Substitutions in a minibinder against D,D-heptose 1,7-bisphosphate phosphatase

The starting design is a 72-residue minibinder that lays two helices against a bacterial D,D-heptose 1,7-bisphosphate phosphatase. Every structure and binding effect described here is computed, not measured.

Target sequence: MKKRYKTIFLDRDGTLNFDPGYISNVKNFKFYNFTFDALKLFNSAGSNFCIITNQSGIARGIIKPNELDQINDFIKNSFKKNKLNLLDIYYCPDHPDNPSKFRKPNTGMFEMAIKDHGFEIKSSLMIGDNFCDIIAGNRLGIDTMLVLTGKGKEVNNSKKIKPTFVAKNILVGAKSVLGIK

Starting design: SSNLSPATTRDIEEIIQAARNAEEALGEVVRAAREYLKEGSELDLEMIAFYARRARRHAEEVEEYVRKVREN

This is the structural model for those sequences.
């Protein structure tokens, strides 16, 4: 057994699901085929989940709020069907050109989640595919995992950030963290 | 508008998506540049360069889809 986390903070696009840019219709939201296998491993090790996602499509008028609600409902139902404890989904609607304290790599969504759910910061892991995910986790002082899905390969090649773990995908990452095979 | 083939319609929709992705990437360039003005961080410069390269790749996708439309 290498390490266990009570709370896994999850990026959405490029980490849990394919990232074509600006998903507005739930029919275009597609989990990777390995996503729930990974989450079940973390869950069996005692982890709960919280999704932290930047969704600039809202500010840009590309994604309607009710469309995002439908995607979020689909995600919540998918976690429920797999008997996984998804505590909440936090999203930031900001345009990247004009970010609030809530847009990653700022930590505002994480801080709100911690306040709302009483997470223990020292027992948390942030998993994502981009600079903003790893920087936000580092700013919080929590462990981070960079997945090489989505933008992760190019982010990793920059060698400008220091994630705690790097993994081909979230399933490989879960196995590595938990010392499985 | 009503005379476009389904294939041409899909290619134009891909052009719109690629253009939106390029705009997103350039927004990240602006954000990282503003951070550089505060701190002068080498990480900020790398993020500027990273997102500029992504914006360029998305613009190249637009040109590719224009070629596909012309050949439909």
């Amino acid at each position: 057994m290498k390490k266990r986390y009570k709370t896994i903070f999850l990026d959405r696009d490029g980490t849990l699901n394919f990232d074509p840019g600006y998903i507005s219709n739930v029919k275009n939201f597609k989990f990777y085929n390995f996503t729930f296998d990974a989450l079940k491993l973390f869950n069996s090790a005692g982890s709960n989940f919280c999704i932290i996602t930047n969704q600039s499509g809202i500010a840009r008028g590309i994604i309607k709020p009710n469309e995002l609600d439908q995607i979020n409902d689909f995600i919540k139902n998918s976690f429920k069907k797999n008997k996984l404890n998804l505590l909440d989904i936090y999203y930031c609607p900001d345009h990247p050109d004009n970010p609030s304290k809530f847009r990653k790599p700022n930590t505002g969504m994480f801080e709100m989640a911690i306040k709302d759910h009483g997470f223990e910061i020292k027992s948390s892991l942030m998993i994502g595919d981009n600079f903003c995910d790893i920087i936000a986790g580092n700013r919080l002082g929590i462990d981070t995992m960079l997945v090489l899905t989505g933008k992760g390969k190019e982010v990793n090649n920059s060698k400008k950030i220091k994630p705690t773990f790097v993994a081909k995908n979230i399933l490989v990452g879960a196995k590595s963290v938990l010392g499985i095979k | 508008s009503s005379n476009l083939s389904p294939a041409t319609t899909r290619d134009i929709e891909e052009i719109i998506q690629a253009a939106r992705n390029a705009e997103e990437a350039l927004g990240e360039v602006v954000r990282a540049a503003r951070e550089y003005l505060k701190e002068g961080s080498e990480l900020d410069l790398e993020m500027i360069a990273f997102y500029a390269r992504r914006a360029r790749r998305h613009a190249e996708e637009v040109e590719e889809y224009v070629r596909k439309v012309r050949e439909n």

The binder's first helix runs mostly along target loops, from G21 and Y22 to the proline-rich stretch between P96 and P105, and pairs acidic side chains with target R60 and R103. Its second helix covers the target's hydrophobic F131 and I135, with charged contacts around them. This design serves as the current lead until a variant surpasses it.

The first step is Y51T, on the second helix, where the tyrosine hydrogen bonds to target N130. Predicted binding is weaker. The variant cannot be placed reliably on the target, but threonine is plausibly too short to make that bond.

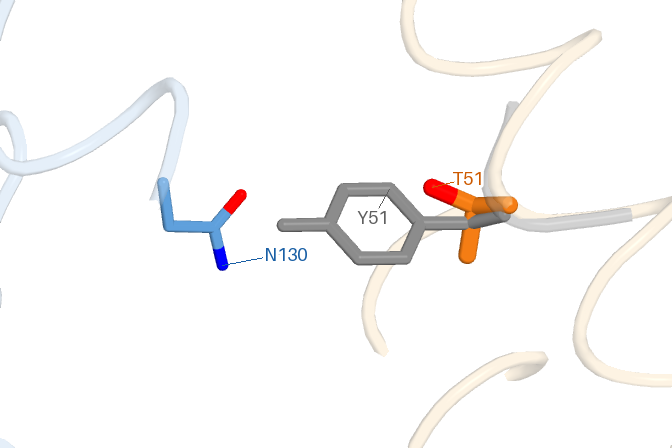
Y51T laid onto the earlier pose near target N130, with the old side chain gray, the new one orange and the target's residues blue. Throughout, dashed lines are the polar contacts of just the one model drawn; only those that persist from model to model count as bonds in the text.

E24Q alters a first-helix glutamate that hydrogen bonds to target Y22 and S56, rests on P96 and forms a salt bridge with R103. The substitution is predicted to be tolerated, with no clear gain, and is not kept. Glutamine only packs against target Y22, and binder Q17 loses its bond to the target backbone. The contacts do not explain why so much can go at no evident cost.

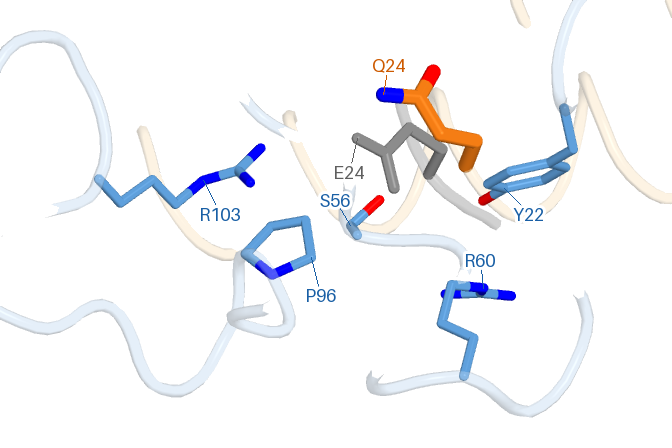
E24Q among target Y22, S56, R60, P96 and R103.

E24F puts an aromatic ring in place of the same glutamate and its polar contacts. This is predicted to be damaging. No dependable bound structure emerges, though the contrast with glutamine suggests that size or polarity matters more here than charge.

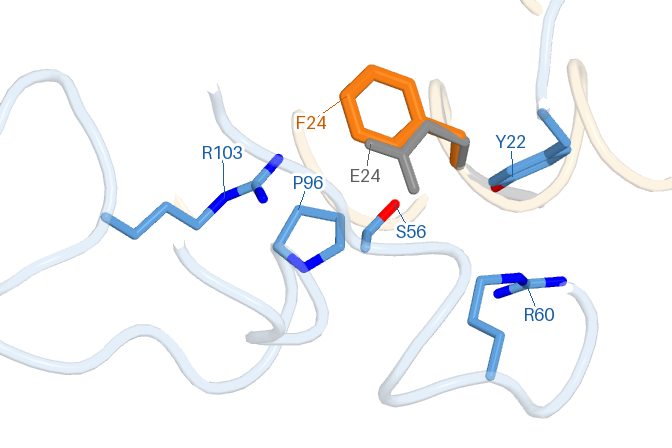
E24F laid onto the earlier pose, with target Y22, S56, R60, P96 and R103.

The next step combines E24Y at that site with Q17H, which replaces a glutamine bonded to the backbone of target G21. The pair is inferior by the score, and its placement is uncertain. A ring may again be too bulky at position 24, but the histidine could also be responsible.

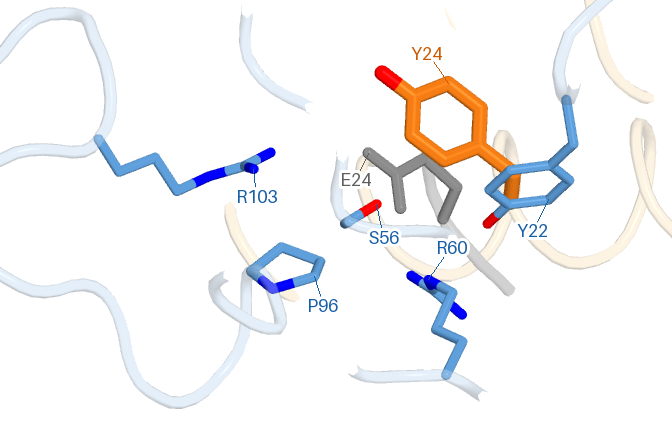
E24Y beside target Y22, S56, R60, P96 and R103.

F50L shrinks a second-helix residue that lies against target F131, E154 and V155. Predicted binding weakens. The new contacts are unresolved; leucine is still hydrophobic, but probably covers less of this surface than the ring does.

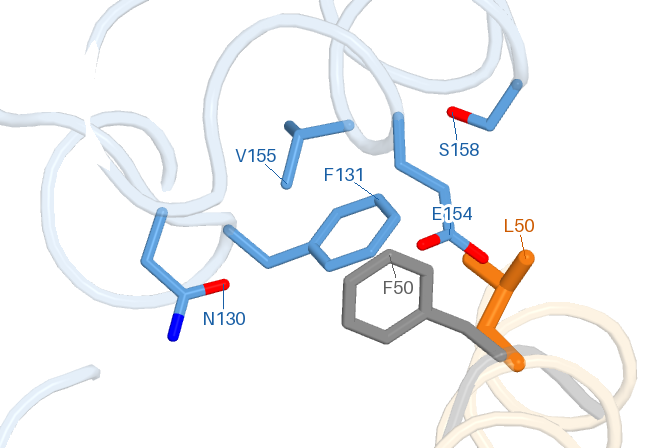
F50L laid onto the earlier pose, with target N130, F131, E154, V155 and S158.

E24K and R34E reverse two binder charges, which form salt bridges with target R103 and D97 respectively. Together they are predicted to be damaging, and the model settles on no clear arrangement. Each would bring like charges together, so repulsion is a reasonable guess, although their effects cannot be separated.

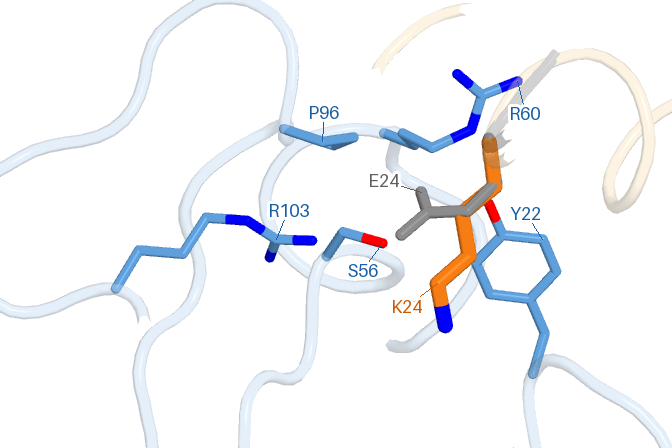
E24K laid onto the earlier pose, with target Y22, S56, R60, P96 and R103.

Another step pairs E23W with L43F. The glutamate forms a salt bridge with target R60, while the leucine nestles among target F131, I135, K160 and I161. The variant is inferior by the score and has no trustworthy position on the target. A lost charge pair, added bulk or both could account for this.

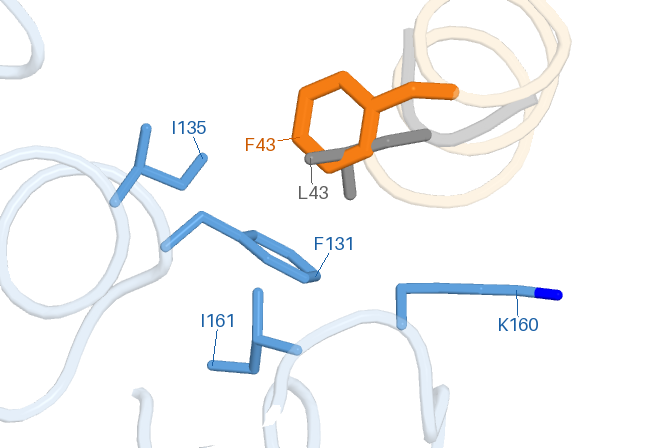
L43F among target F131, I135, K160 and I161.

L43F then comes alone, changing the same leucine while binder E23 stays intact. Predicted binding is again weaker, so this substitution is unfavorable by itself. The geometry is uncertain, but a rigid ring may fit poorly where a branched leucine sits.

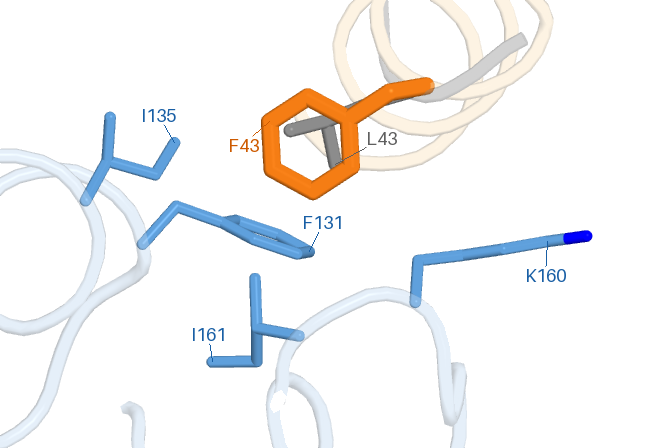
L43F laid onto the earlier pose, with target F131, I135, K160 and I161.

R31V and M47F replace an arginine lying on target P99 and P105 and a methionine lying on target F131 and I135. The combination is predicted to be damaging and yields no reliable complex. Valine may fall short of the prolines, or phenylalanine may crowd a spot that suits a flexible chain.

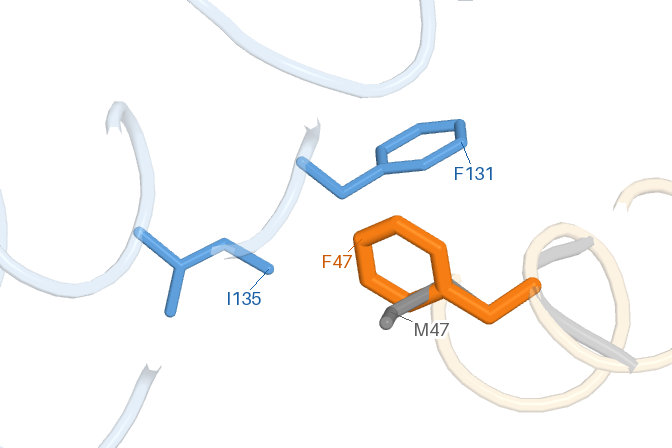
M47F laid onto the earlier pose, with target F131 and I135.

N21T changes a first-helix asparagine that only brushes target P20, G21 and Y22. The result is inferior by the score, with no well-defined placement. Such faint contacts offer little explanation.

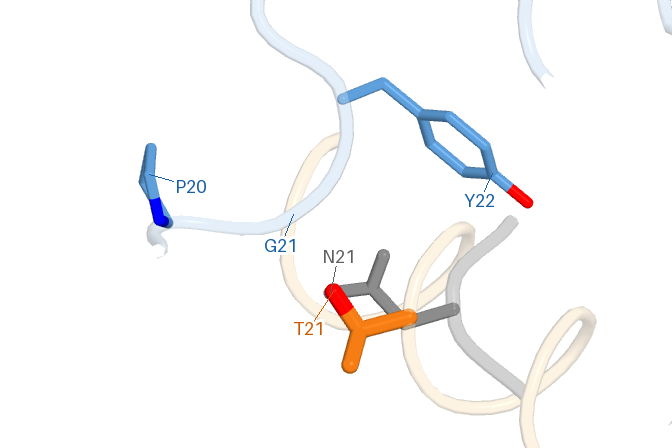
N21T near target P20, G21 and Y22.

E46Y replaces a second-helix glutamate that rests against target S158 and K160. Predicted binding is weaker, and the starting design remains the current lead. Where the tyrosine sits is unclear, but an acidic side chain probably suits this lysine-rich loop better than a large neutral ring.

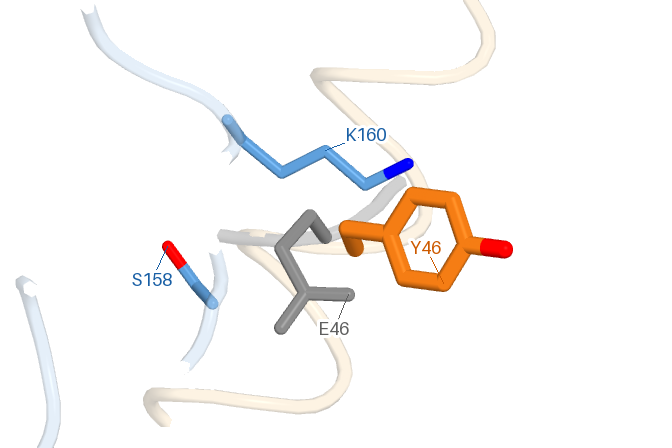
E46Y laid onto the earlier pose, with target S158 and K160.

G27S adds a small side chain to the first helix, where glycine makes only glancing contact with target H95, P96 and D97. Predicted binding is far stronger, and this variant becomes the current lead. Serine hydrogen bonds to target R60 and sits against P96, although binder R31 loses its packing on target P105. The likely gain comes from filling a gap with a group that can bond across it. Replacing flexible glycine may also steady the helix.

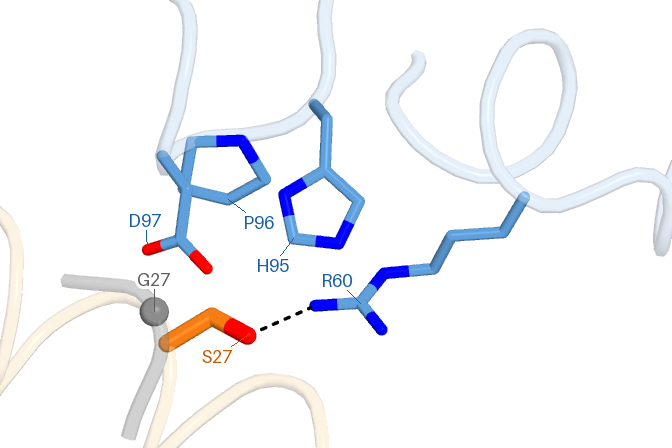
G27S among target R60, H95, P96 and D97.

With S27 carried forward, Y51Q revisits the tyrosine bonded to target N130. It is predicted to be severely damaging. Glutamine finds no lasting partner, and salt bridges from binder E42 to target K160 and binder R54 to target E154 disappear, though binder E46 gains bonds to target S158 and the K159 backbone. Taken with the threonine result, this suggests that polarity is insufficient without tyrosine's reach and rigidity.

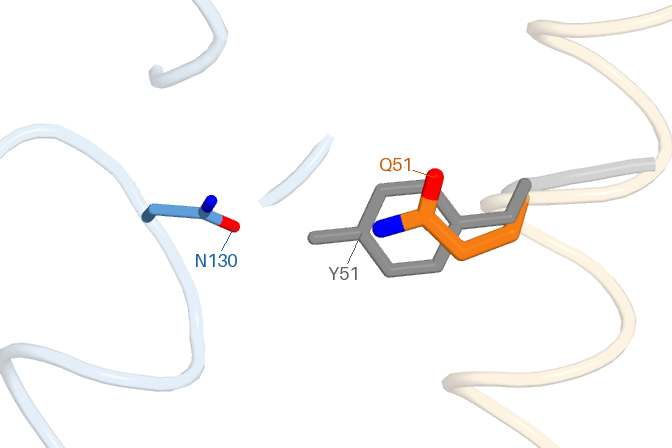
Y51Q near target N130.

Q17R replaces a glutamine that, in the current lead, hydrogen bonds to the backbone of target P20 and G21. The variant is inferior by the score and is set aside. Arginine merely leans on target P20, which suggests that the shorter amide is better placed to bond with this loop.

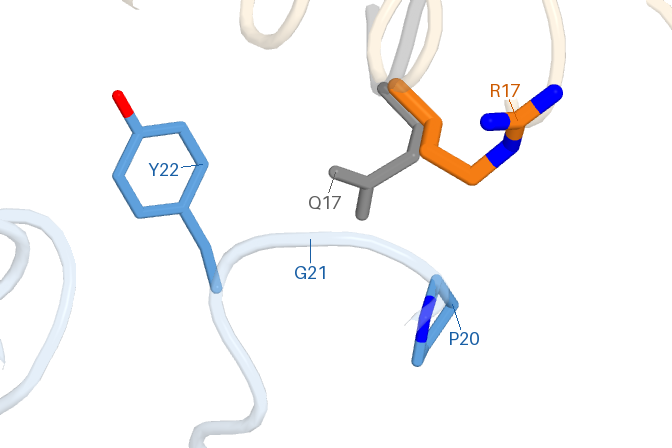
Q17R beside target P20, G21 and Y22.

M47Q swaps the methionine on target F131 and I135 for a polar residue of similar length. Predicted binding is far weaker, and the current lead stands. The variant has no credible docked arrangement to inspect; in this design, an amide may be a costly thing to press against a hydrophobic patch.

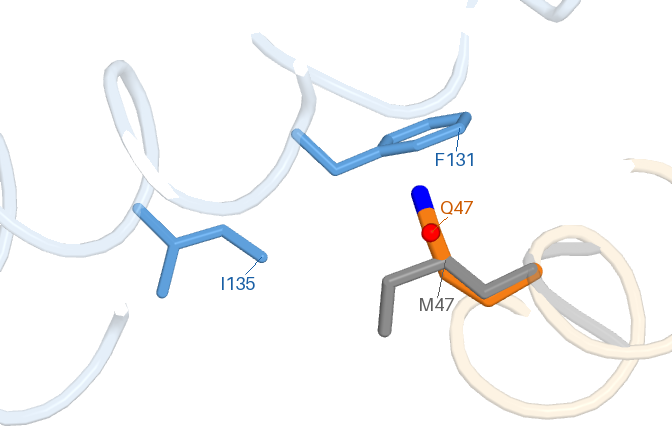
M47Q laid onto the earlier pose, with target F131 and I135.

E23D shortens a glutamate that, in the current lead, only grazes target R60. The substitution is predicted to be advantageous and joins S27 in the current lead. Aspartate forms a salt bridge with that arginine. Since the charge is unchanged, the benefit probably comes from where the shorter chain holds its carboxylate.

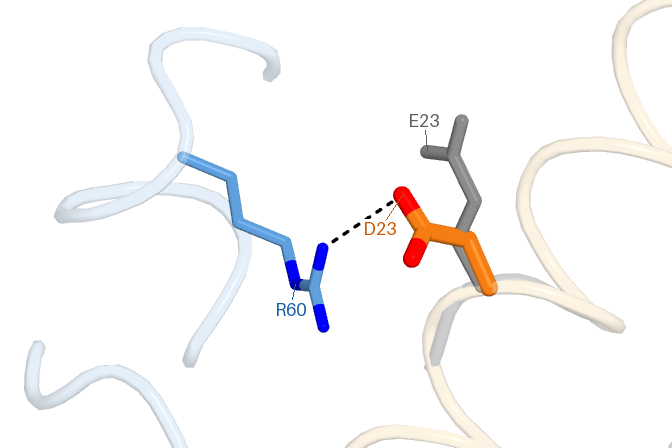
E23D beside target R60.

F50L returns on this new background, where the phenylalanine contacts target F131, K151, E154 and V155. The variant is far inferior by the score and is dropped. Leucine retains only F131 among those partners. Binder Y51 trades its bond to target N130 for packing on F131, and binder R53 loses a salt bridge with target E154, while binder E46 gains bonds to target S158 and the K159 backbone. The ring seems both to cover the surface and to keep its neighbors in position.

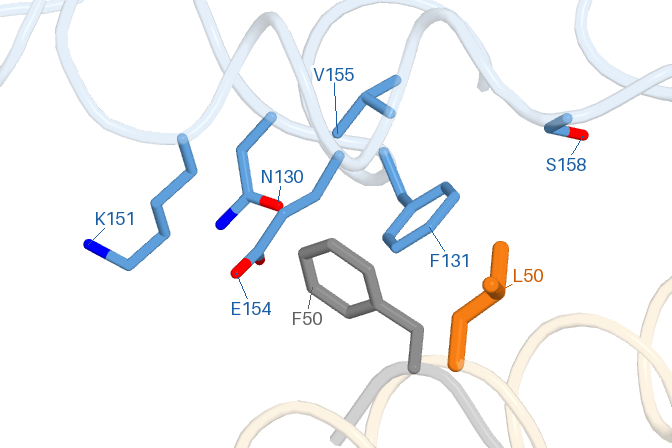
F50L among target N130, F131, K151, E154, V155 and S158.

R31Y and M47Q come together next. The arginine now just skims target P96 and D97, while the methionine still lies on target F131 and I135. Predicted binding is stronger, and both substitutions are kept. Tyrosine settles on target P99 and P105, glutamine keeps target F131 but loses I135, and binder E46 gains bonds to target S158 and the K159 backbone. Aromatic rings often pack well on prolines, which might offset a cost at position 47. However, R31Y is never tried alone, and the earlier M47Q variant lacked D23, so the gain can be assigned only to the pair on this background.

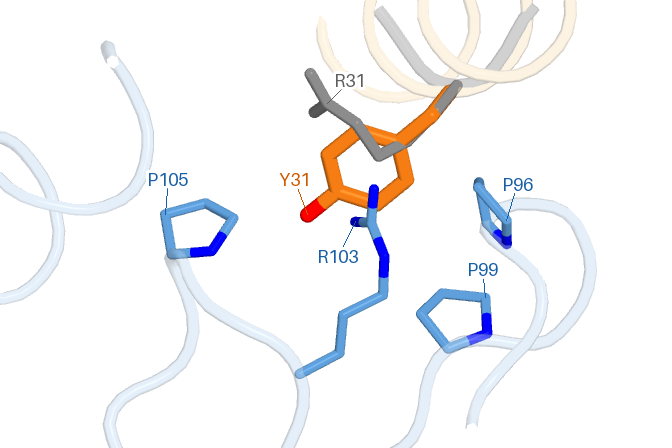
R31Y near target P96, P99, R103 and P105.

The best design overall carries E23D, G27S, R31Y and M47Q. Its predicted binding is far stronger than that of the starting design, and its interface is modelled with confidence.

Final design: SSNLSPATTRDIEEIIQAARNADEALSEVVYAAREYLKEGSELDLEQIAFYARRARRHAEEVEEYVRKVREN

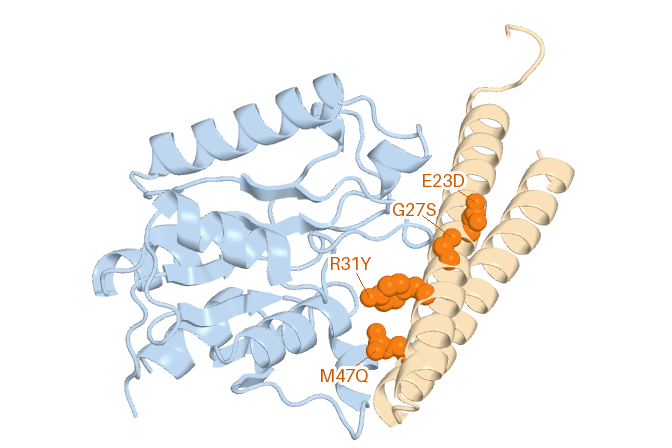
The whole final complex, with the target pale blue, the binder pale orange and the side chains that differ from the start as orange spheres.

On the binder's first helix, the predictions favor short polar side chains around target R60: aspartate at 23 for a salt bridge and serine at 27 for a hydrogen bond. They favor glutamine at 17 and asparagine at 21 against the target backbone near P20, over arginine and threonine respectively. Position 24 accepts glutamate or glutamine, whereas every variant with a ring or lysine there fares worse. Tyrosine at 31 covers target P99 and P105, with support only in combination with Q47.

On the second helix, the predictions favor leucine at 43 and phenylalanine at 50 on the patch around target F131, tyrosine at 51 reaching target N130, and glutamate at 46 beside target S158 and K160. They argue against aromatic bulk at 43 or 46 and against smaller residues at 50 or 51. Position 47 depends on context, with methionine preferred in the direct comparison and glutamine accepted in the design that also carries D23 and Y31.